Target, ATP synthase epsilon chain: MALTVRVIAPDKTVWDSSAEEVILPSTTGQLGILSGHAPLLTALETGVLRVRSDKNWVPIAVMGGFAEIEKNEVTILVNGAERGESIDLEAARTAYTEAEAKFAQADQSGSKQEQLQATQALKRARARLQAAGGQA

Starting minibinder: VSEEEFRAAVASALERFRRQLEGYTVDVWREGRTIYAEIRARDPDVEPSREVRLWAYILADNVREDLGLDDSYRIEVRVRR

Backbone model:
């Protein structure tokens, strides 16, 4: 039996099809879902969601959210999502390098607000780069 | 975080997710390190779907994030009849 998977952002549905497996970037760690998985509600961190369909892994950058699994249905609602294939790899690499620099500056700033903002921006840039096939 | 700042974050989040939560009232408050969102369908014969409940989770988490509150804060969603 396959999973029914929906990945929904406020502006669009990024995935709405069957899948053989989903790997979630859960706040508790990387979590793999197969058919028959027990019911679960989990928070998602900003990271890479991976969906296996037709023996191929589809990476999706996601910006925090929640996932619920029940009766082989995986419903994933996130603040933002982009399929890796739609992300410009070189732009993502540049954005990641810039986010790293800003994070290093914020780490030495003494400002908790600046440090928090830089951390979140770095997580977003890393997720997009990884989803696009780059190394972070 | 003042109560005024909290109410402003709630109002902003409610407008951000207005379409996704159409047909529902959502009350948001905090107690300790927990942010609660209570949803109630305007039509008493309607039961909130899984998606509606998840949008309420996201709404409350957006309030936490907008206020700069770290992830030690918990999110709880309740359905009111």
């Amino acid at each position: 039996m396959a999973l029914t998977v929906r990945v929904i952002a406020p502006d669009k549905t990024v995935w709405d099809s069957s899948a053989e497996e989903v790997i979630l970037p859960s706040t508790t760690g990387q979590l793999g879902i197969l058919s028959g998985h027990a019911p679960l509600l989990t928070a998602l961190e900003t990271g890479v969601l991976r969906v296996r369909s037709d023996k191929n892994w589809v990476p999706i950058a996601v910006m925090g959210g929640f996932a619920e699994i029940e009766k082989n249905e995986v419903t994933i609602l996130v603040n933002g999502a982009e399929r890796g294939e739609s992300i410009d790899l070189e732009a993502a690499r540049t954005a990641y390098t810039e986010a790293e620099a800003k994070f290093a500056q914020a780490d030495q700033s003494g400002s908790k607000q600046e440090q928090l903002q830089a951390t979140q921006a770095l997580k977003r840039a890393r997720a997009r780069l990884q989803a696009a096939g780059g190394q972070a | 975080v003042s109560e005024e700042e909290f109410r402003a974050a709630v109002a902003s989040a409610l407008e951000r997710f207005r379409r996704q939560l159409e047909g529902y009232t959502v009350d948001v408050w905090r107690e300790g390190r927990t942010i609660y969102a209570e949803i109630r369908a305007r039509d008493p014969d309607v039961e909130p779907s899984r998606e509606v409940r998840l949008w309420a989770y996201i709404l409350a988490d957006n309030v936490r994030e907008d206020l700069g509150l770290d992830d030690s804060y918990r999110i709880e969603v309740r359905v009111r009849r």

All structures and outcomes here are computed, with each verdict resting on a model's rating of the predicted interface and none on an experiment.

## Trial 1: D61→M

D61→M, in binder helix 2, is computed to be favorable and becomes the baseline. Aspartate lay against target F66. Methionine only grazes that ring, so the benefit may come from removing a charge beside it. Elsewhere, binder R16 gains hydrogen bonds to target N79, while binder R50 loses some salt bridges.

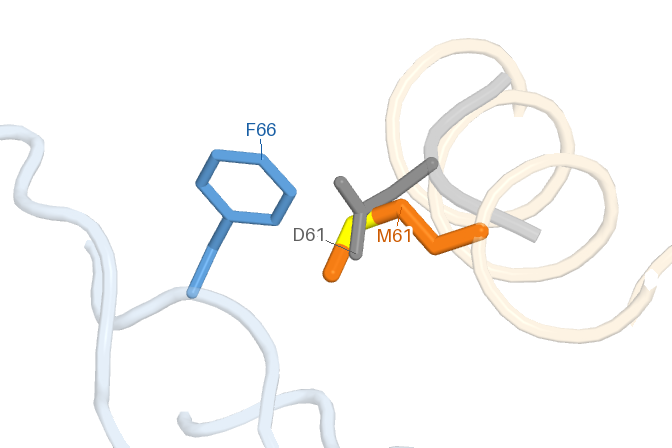
D61→M beside target F66, with the old side chain gray, the new one orange and target residues blue. Dashes in these pictures mark polar contacts in a single prediction; a bond that most other predictions lack is treated as absent in the text.

## Trial 2: E65→K

E65→K, in helix 2, is strongly unfavorable by the model. Glutamate rested on target Q120 and formed a salt bridge with target R124. Lysine yields no reliable pose, plausibly because it turns that attraction into repulsion.

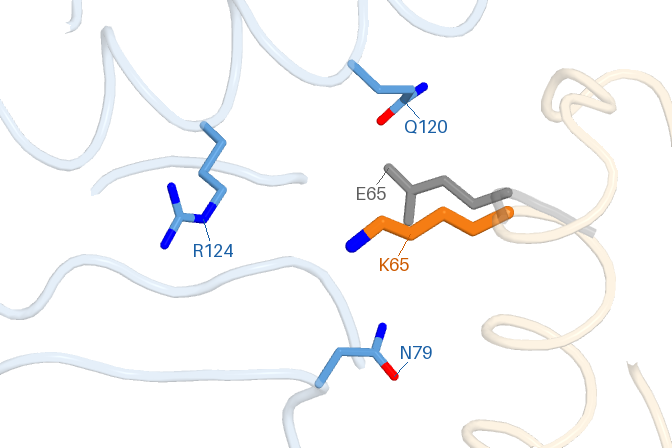
E65→K with target N79, Q120 and R124.

## Trial 3: I58→K

I58→K, in helix 2, is predicted to be very harmful. Isoleucine sat against target G65, F66, L77 and N79, a largely nonpolar patch. With lysine the model cannot place the binder confidently, and burying a charge there is a likely cause.

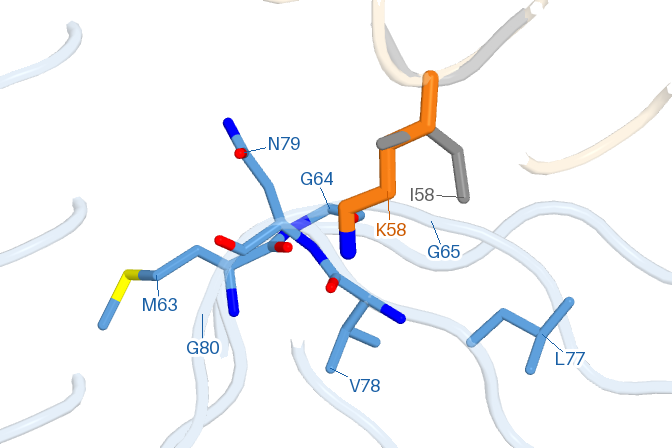
I58→K overlaid on the earlier pose, near target G65, L77 and N79.

## Trial 4: I58→F

I58→F is far inferior by the score. Phenylalanine keeps isoleucine's partners and adds target V78, but binder R16 loses its packing on target P10 and N79. The larger ring may shift the binder, suggesting that this site needs the right shape as well as nonpolar character.

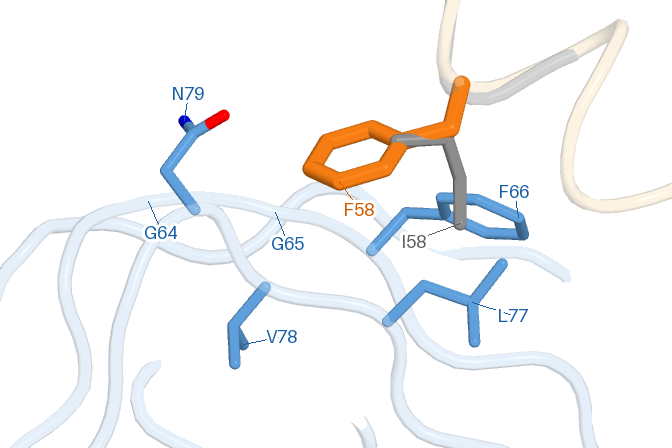
I58→F near target F66, L77 and V78, with the old binder overlaid on the new pose.

## Trial 5: L54→Q and E65→H

With L54→Q and E65→H, both in helix 2, the design is much less likely to bind, by the model. No dependable pose emerges. Glutamine replaces a leucine that covered target F66 and L77, and histidine lacks the negative charge that paired with target R124. Either could be responsible.

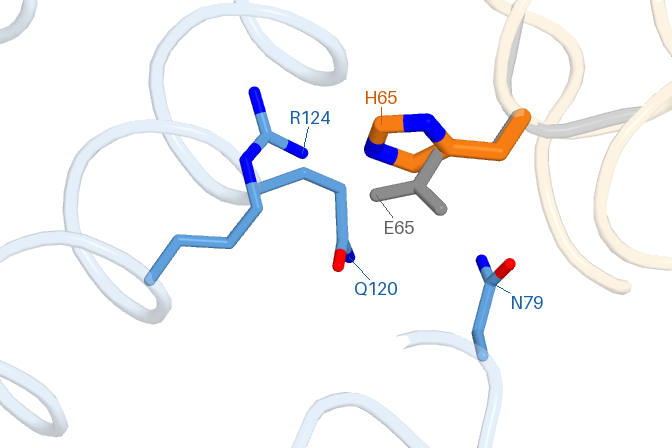
E65→H overlaid on the earlier pose, with target N79, Q120 and R124.

## Trial 6: F17→M and R19→A

F17→M and R19→A, in helix 1, are computed to be highly unfavorable together. The ring lay on target P10, and the arginine hydrogen-bonded to the backbone of target D11. Without these holds on the loop, the pose becomes uncertain, though neither mutation can be singled out.

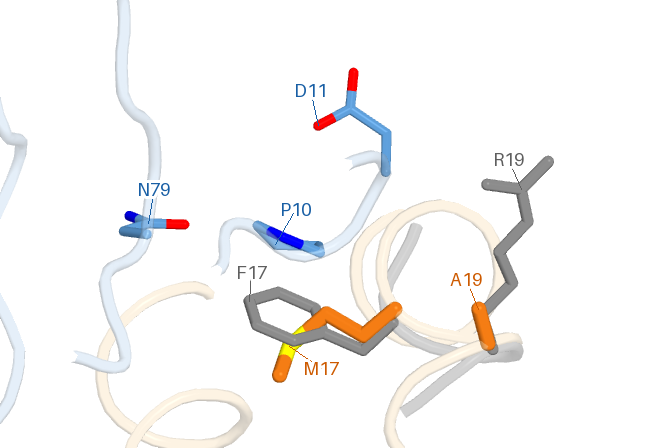
F17→M and R19→A overlaid on the earlier pose, with target P10, D11 and N79.

## Trial 7: F17→E and L67→E

Pairing F17→E with L67→E, in helix 2, is predicted to do substantial harm. Position 17 still meets target P10, and the backbone at 67 still hydrogen-bonds to target Q113. These contacts hardly explain the drop. Charging two hydrophobic positions may disturb the binder's own packing.

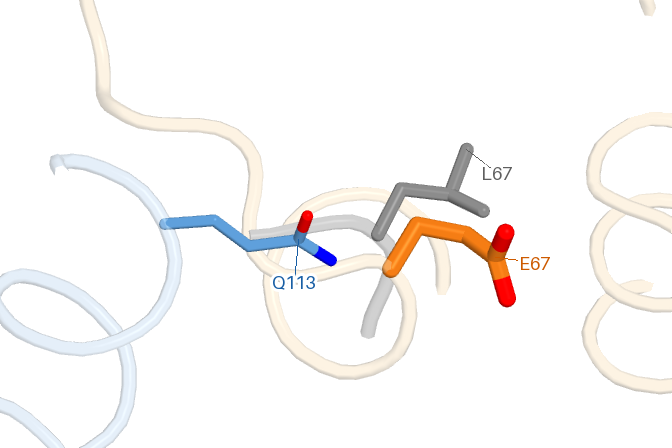
L67→E beside target Q113.

## Trial 8: F17→P

F17→P is markedly inferior by the score. Contact with target P10 dwindles, and binder R16 and R19 lose hydrogen bonds to target N79 and D11, respectively. Besides removing the ring, proline probably distorts helix 1.

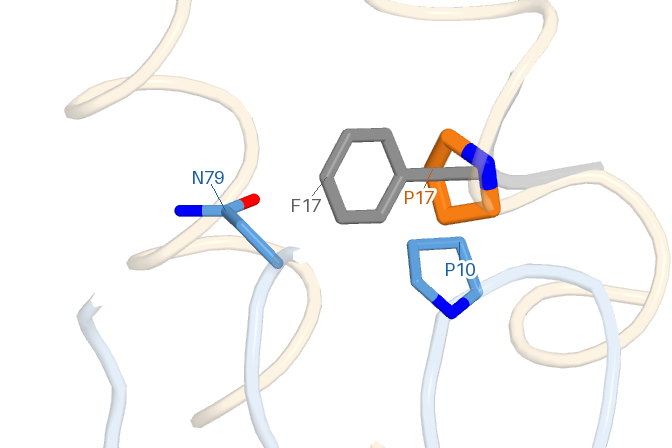
F17→P with target P10 and N79.

## Trial 9: F17→Y

F17→Y makes binding much less likely, by the model. Tyrosine stays on target P10 and adds a hydrogen bond to target N79, but binder R16 stops packing on N79 and binder R19 releases the target D11 backbone. Position 17 seems to need phenylalanine's particular fit, with even a hydroxyl unsettling its neighbors.

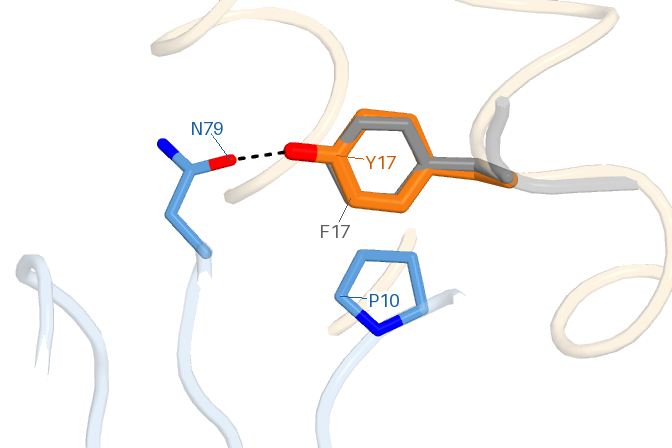
F17→Y with target P10 and N79.

## Trial 10: M61→L and D70→E

M61→L and D70→E are jointly computed to be very unfavorable. Methionine brushed target F66, while D70, in a binder loop, formed a salt bridge with target K112 and touched target L116. Both swaps preserve chemistry, yet no trustworthy pose remains. Branching or side-chain length may matter.

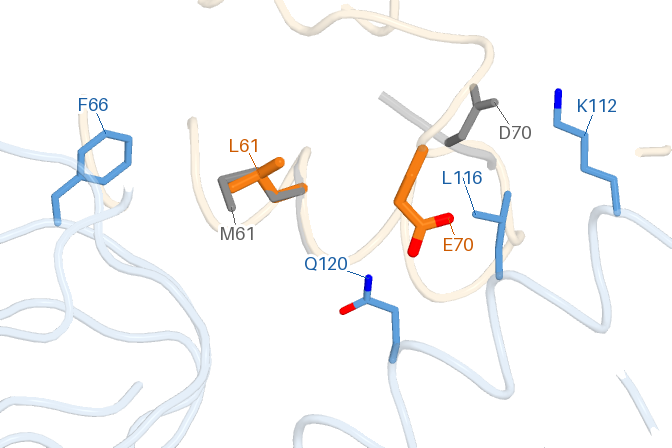
M61→L and D70→E overlaid on the earlier pose, with target F66, K112 and L116.

## Trial 11: Y24→W and I58→F

Y24→W, in strand 1, combined with I58→F is inferior by the score. F58 again reaches target V78, while binder R16 loses its hydrogen bonds to target N79. The setback is milder than with I58→F alone, which the contacts leave unexplained, since neither residue at 24 consistently touches the target.

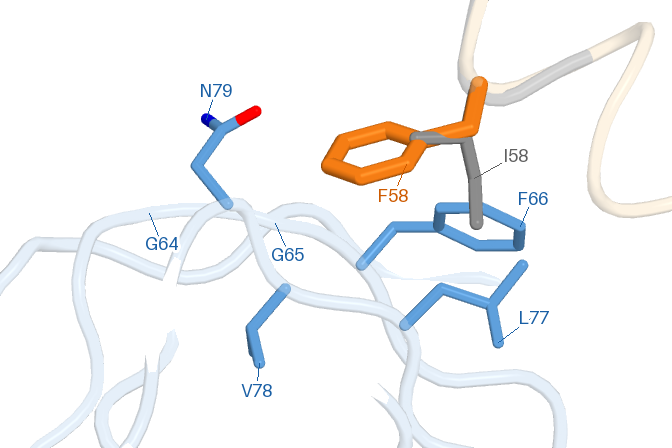
I58→F near target F66, V78 and N79, with the old binder overlaid on the new pose.

## Trial 12: E51→Q and D71→E

E51→Q, in helix 2, and D71→E, in a loop, are predicted to be helpful, and both enter the baseline. Glutamine gives up a salt bridge with target R6 but stays against target L77, where a neutral side chain may sit more comfortably. Position 71 has no lasting target contact in either form.

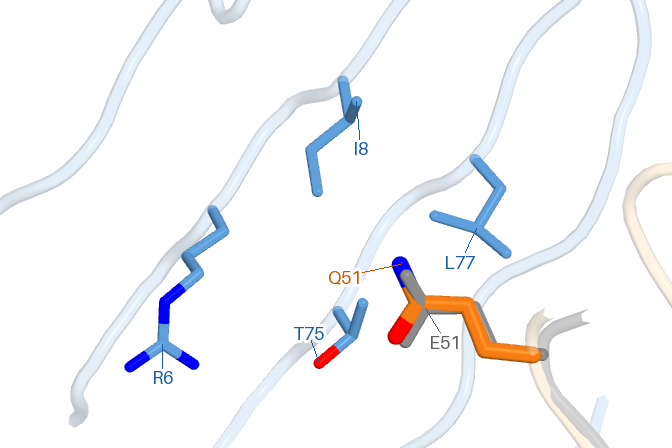
E51→Q with target R6, I8, T75 and L77.

## Trial 13: E71→D

The reversal E71→D is computed to be neutral, and the baseline keeps E71. Neither acid engages the target steadily. Because this variant retains Q51, it points to E51→Q as the source of the preceding gain.

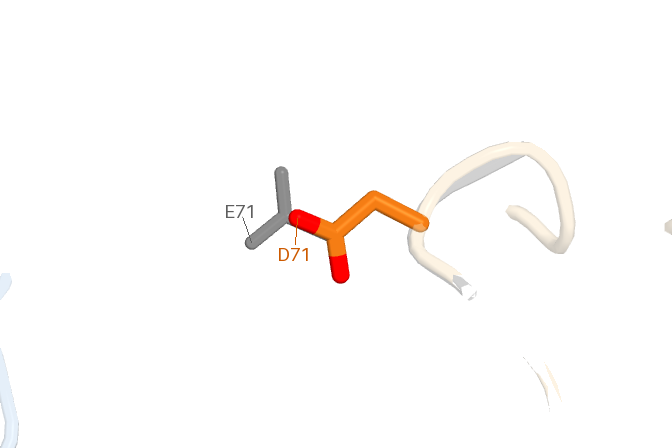
E71→D, with no target residue near enough to draw.

## Trial 14: R16→L

R16→L, in helix 1, is predicted to be harmless but is not carried forward. Leucine keeps the packing on target P10 and forfeits arginine's hydrogen bonds to target N79. Those bonds appear dispensable, so their loss is a doubtful explanation for earlier setbacks.

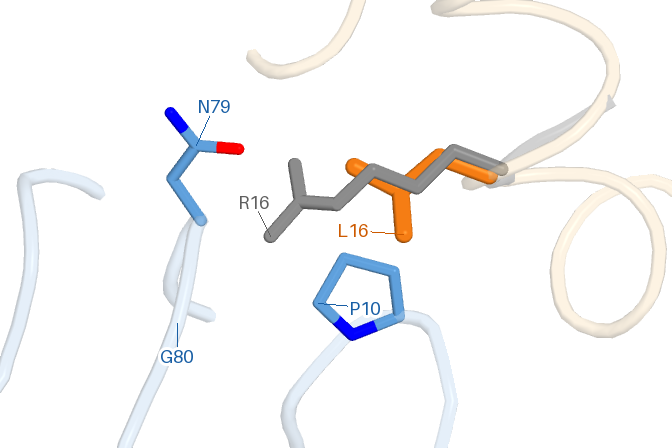
R16→L with target P10, N79 and G80.

## Trial 15: G68→L

G68→L, in a binder loop, is about level by the score, so glycine stays. Leucine turns glancing contacts with target Q113 and Q117 into real packing, but binder D66 and L67 lose backbone hydrogen bonds to that same helix. The effects may cancel.

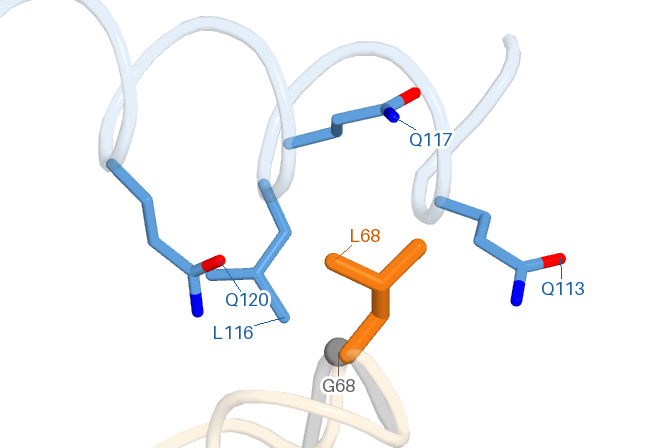
G68→L with target Q113, L116, Q117 and Q120.

## Trial 16: W55→F and I58→L

Together, W55→F and I58→L in helix 2 leave the design far less likely to bind, by the model. The smaller ring keeps target I8, A9 and L77 but no longer reaches P10. Leucine retains isoleucine's partners and adds target V78, while binder M61 leaves target F66. Lost coverage or altered shape could each contribute.

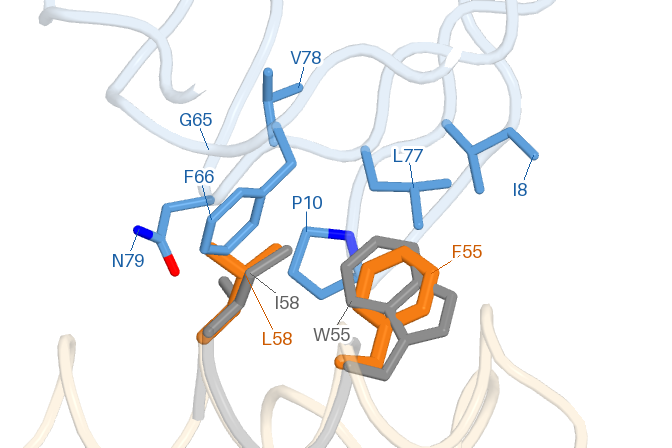
W55→F and I58→L near target I8, P10, F66 and L77.

## Trial 17: R50→Q and Q51→R

R50→Q and Q51→R, in helix 2, are computed to make little difference, and the baseline stands. Position 50 loses its salt bridge with target E68, and R51 only skims target I8, T75 and L77, where glutamine had packed on L77. That bridge seems optional, unless the new arginine compensates.

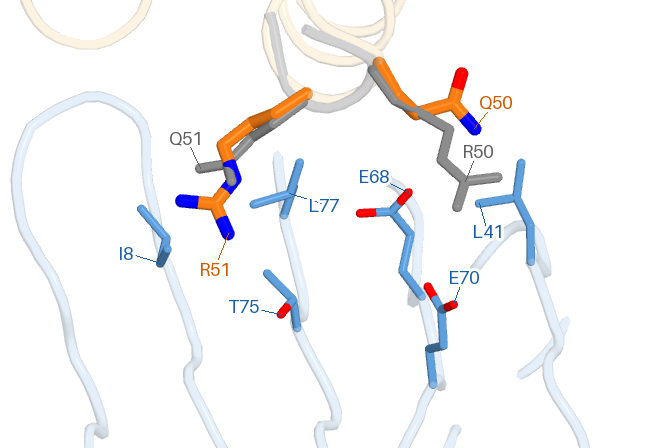
R50→Q and Q51→R near target I8, E68, T75 and L77.

## Trial 18: I58→T and D70→N

I58→T with D70→N is predicted to be severely harmful. Smaller, polar threonine scarcely reaches target G65, F66, L77 and N79, and uncharged asparagine loses target K112 and L116. Binder R16 and F17 also slip off target P10. Both mutations remove contacts, so the blame cannot be divided.

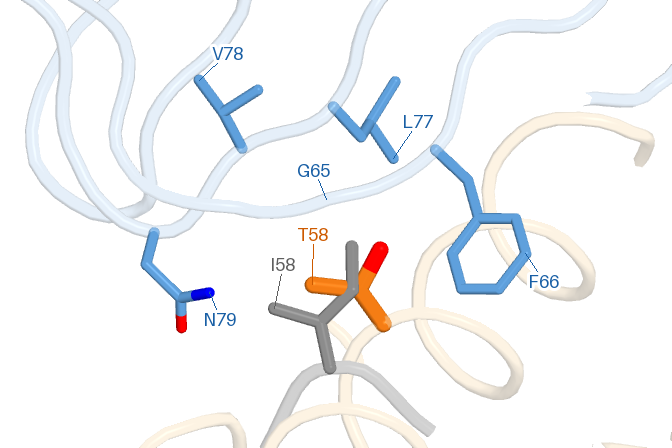
I58→T with target G65, F66, L77, V78 and N79.

## What the predictions favor

The best design comes from trial 12 and carries E51→Q, D61→M and D71→E. It is far superior to the start by the score, with a confidently predicted interface.

Final sequence: VSEEEFRAAVASALERFRRQLEGYTVDVWREGRTIYAEIRARDPDVEPSRQVRLWAYILAMNVREDLGLDESYRIEVRVRR

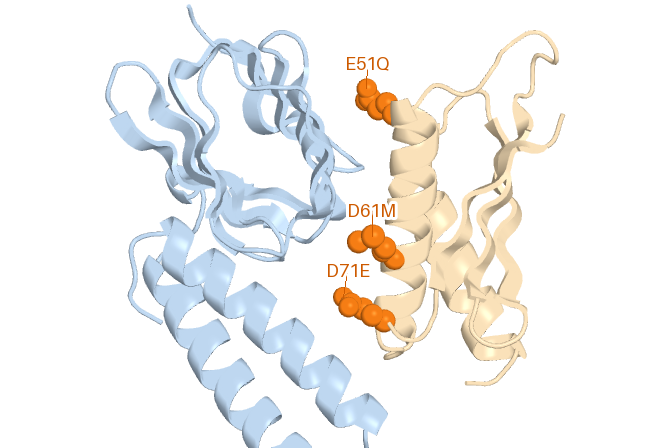
The final complex, with the target pale blue, the binder pale orange and side chains changed from the start as orange spheres.

The predictions favor a closely fitted nonpolar face on binder helix 2, with L54, W55, Y57, I58 and M61 covering the target's strands around I8, F66 and L77. Isoleucine suits 58 best among the residues tried, and replacing the acids at 51 and 61 with glutamine and methionine helps. Around target P10, the model prefers phenylalanine at binder position 17, with binder R19 and Q20 hydrogen-bonding to the target backbone.

Opposite target R124 and K112, the model favors the binder acids E65 and D70, although D70 is only tested alongside other mutations. Binder positions 16, 50, 68 and 71 look more forgiving. The changes to avoid are charge or extra bulk at 58, a positive charge at 65, and proline or tyrosine at 17, even when the replacement adds a contact.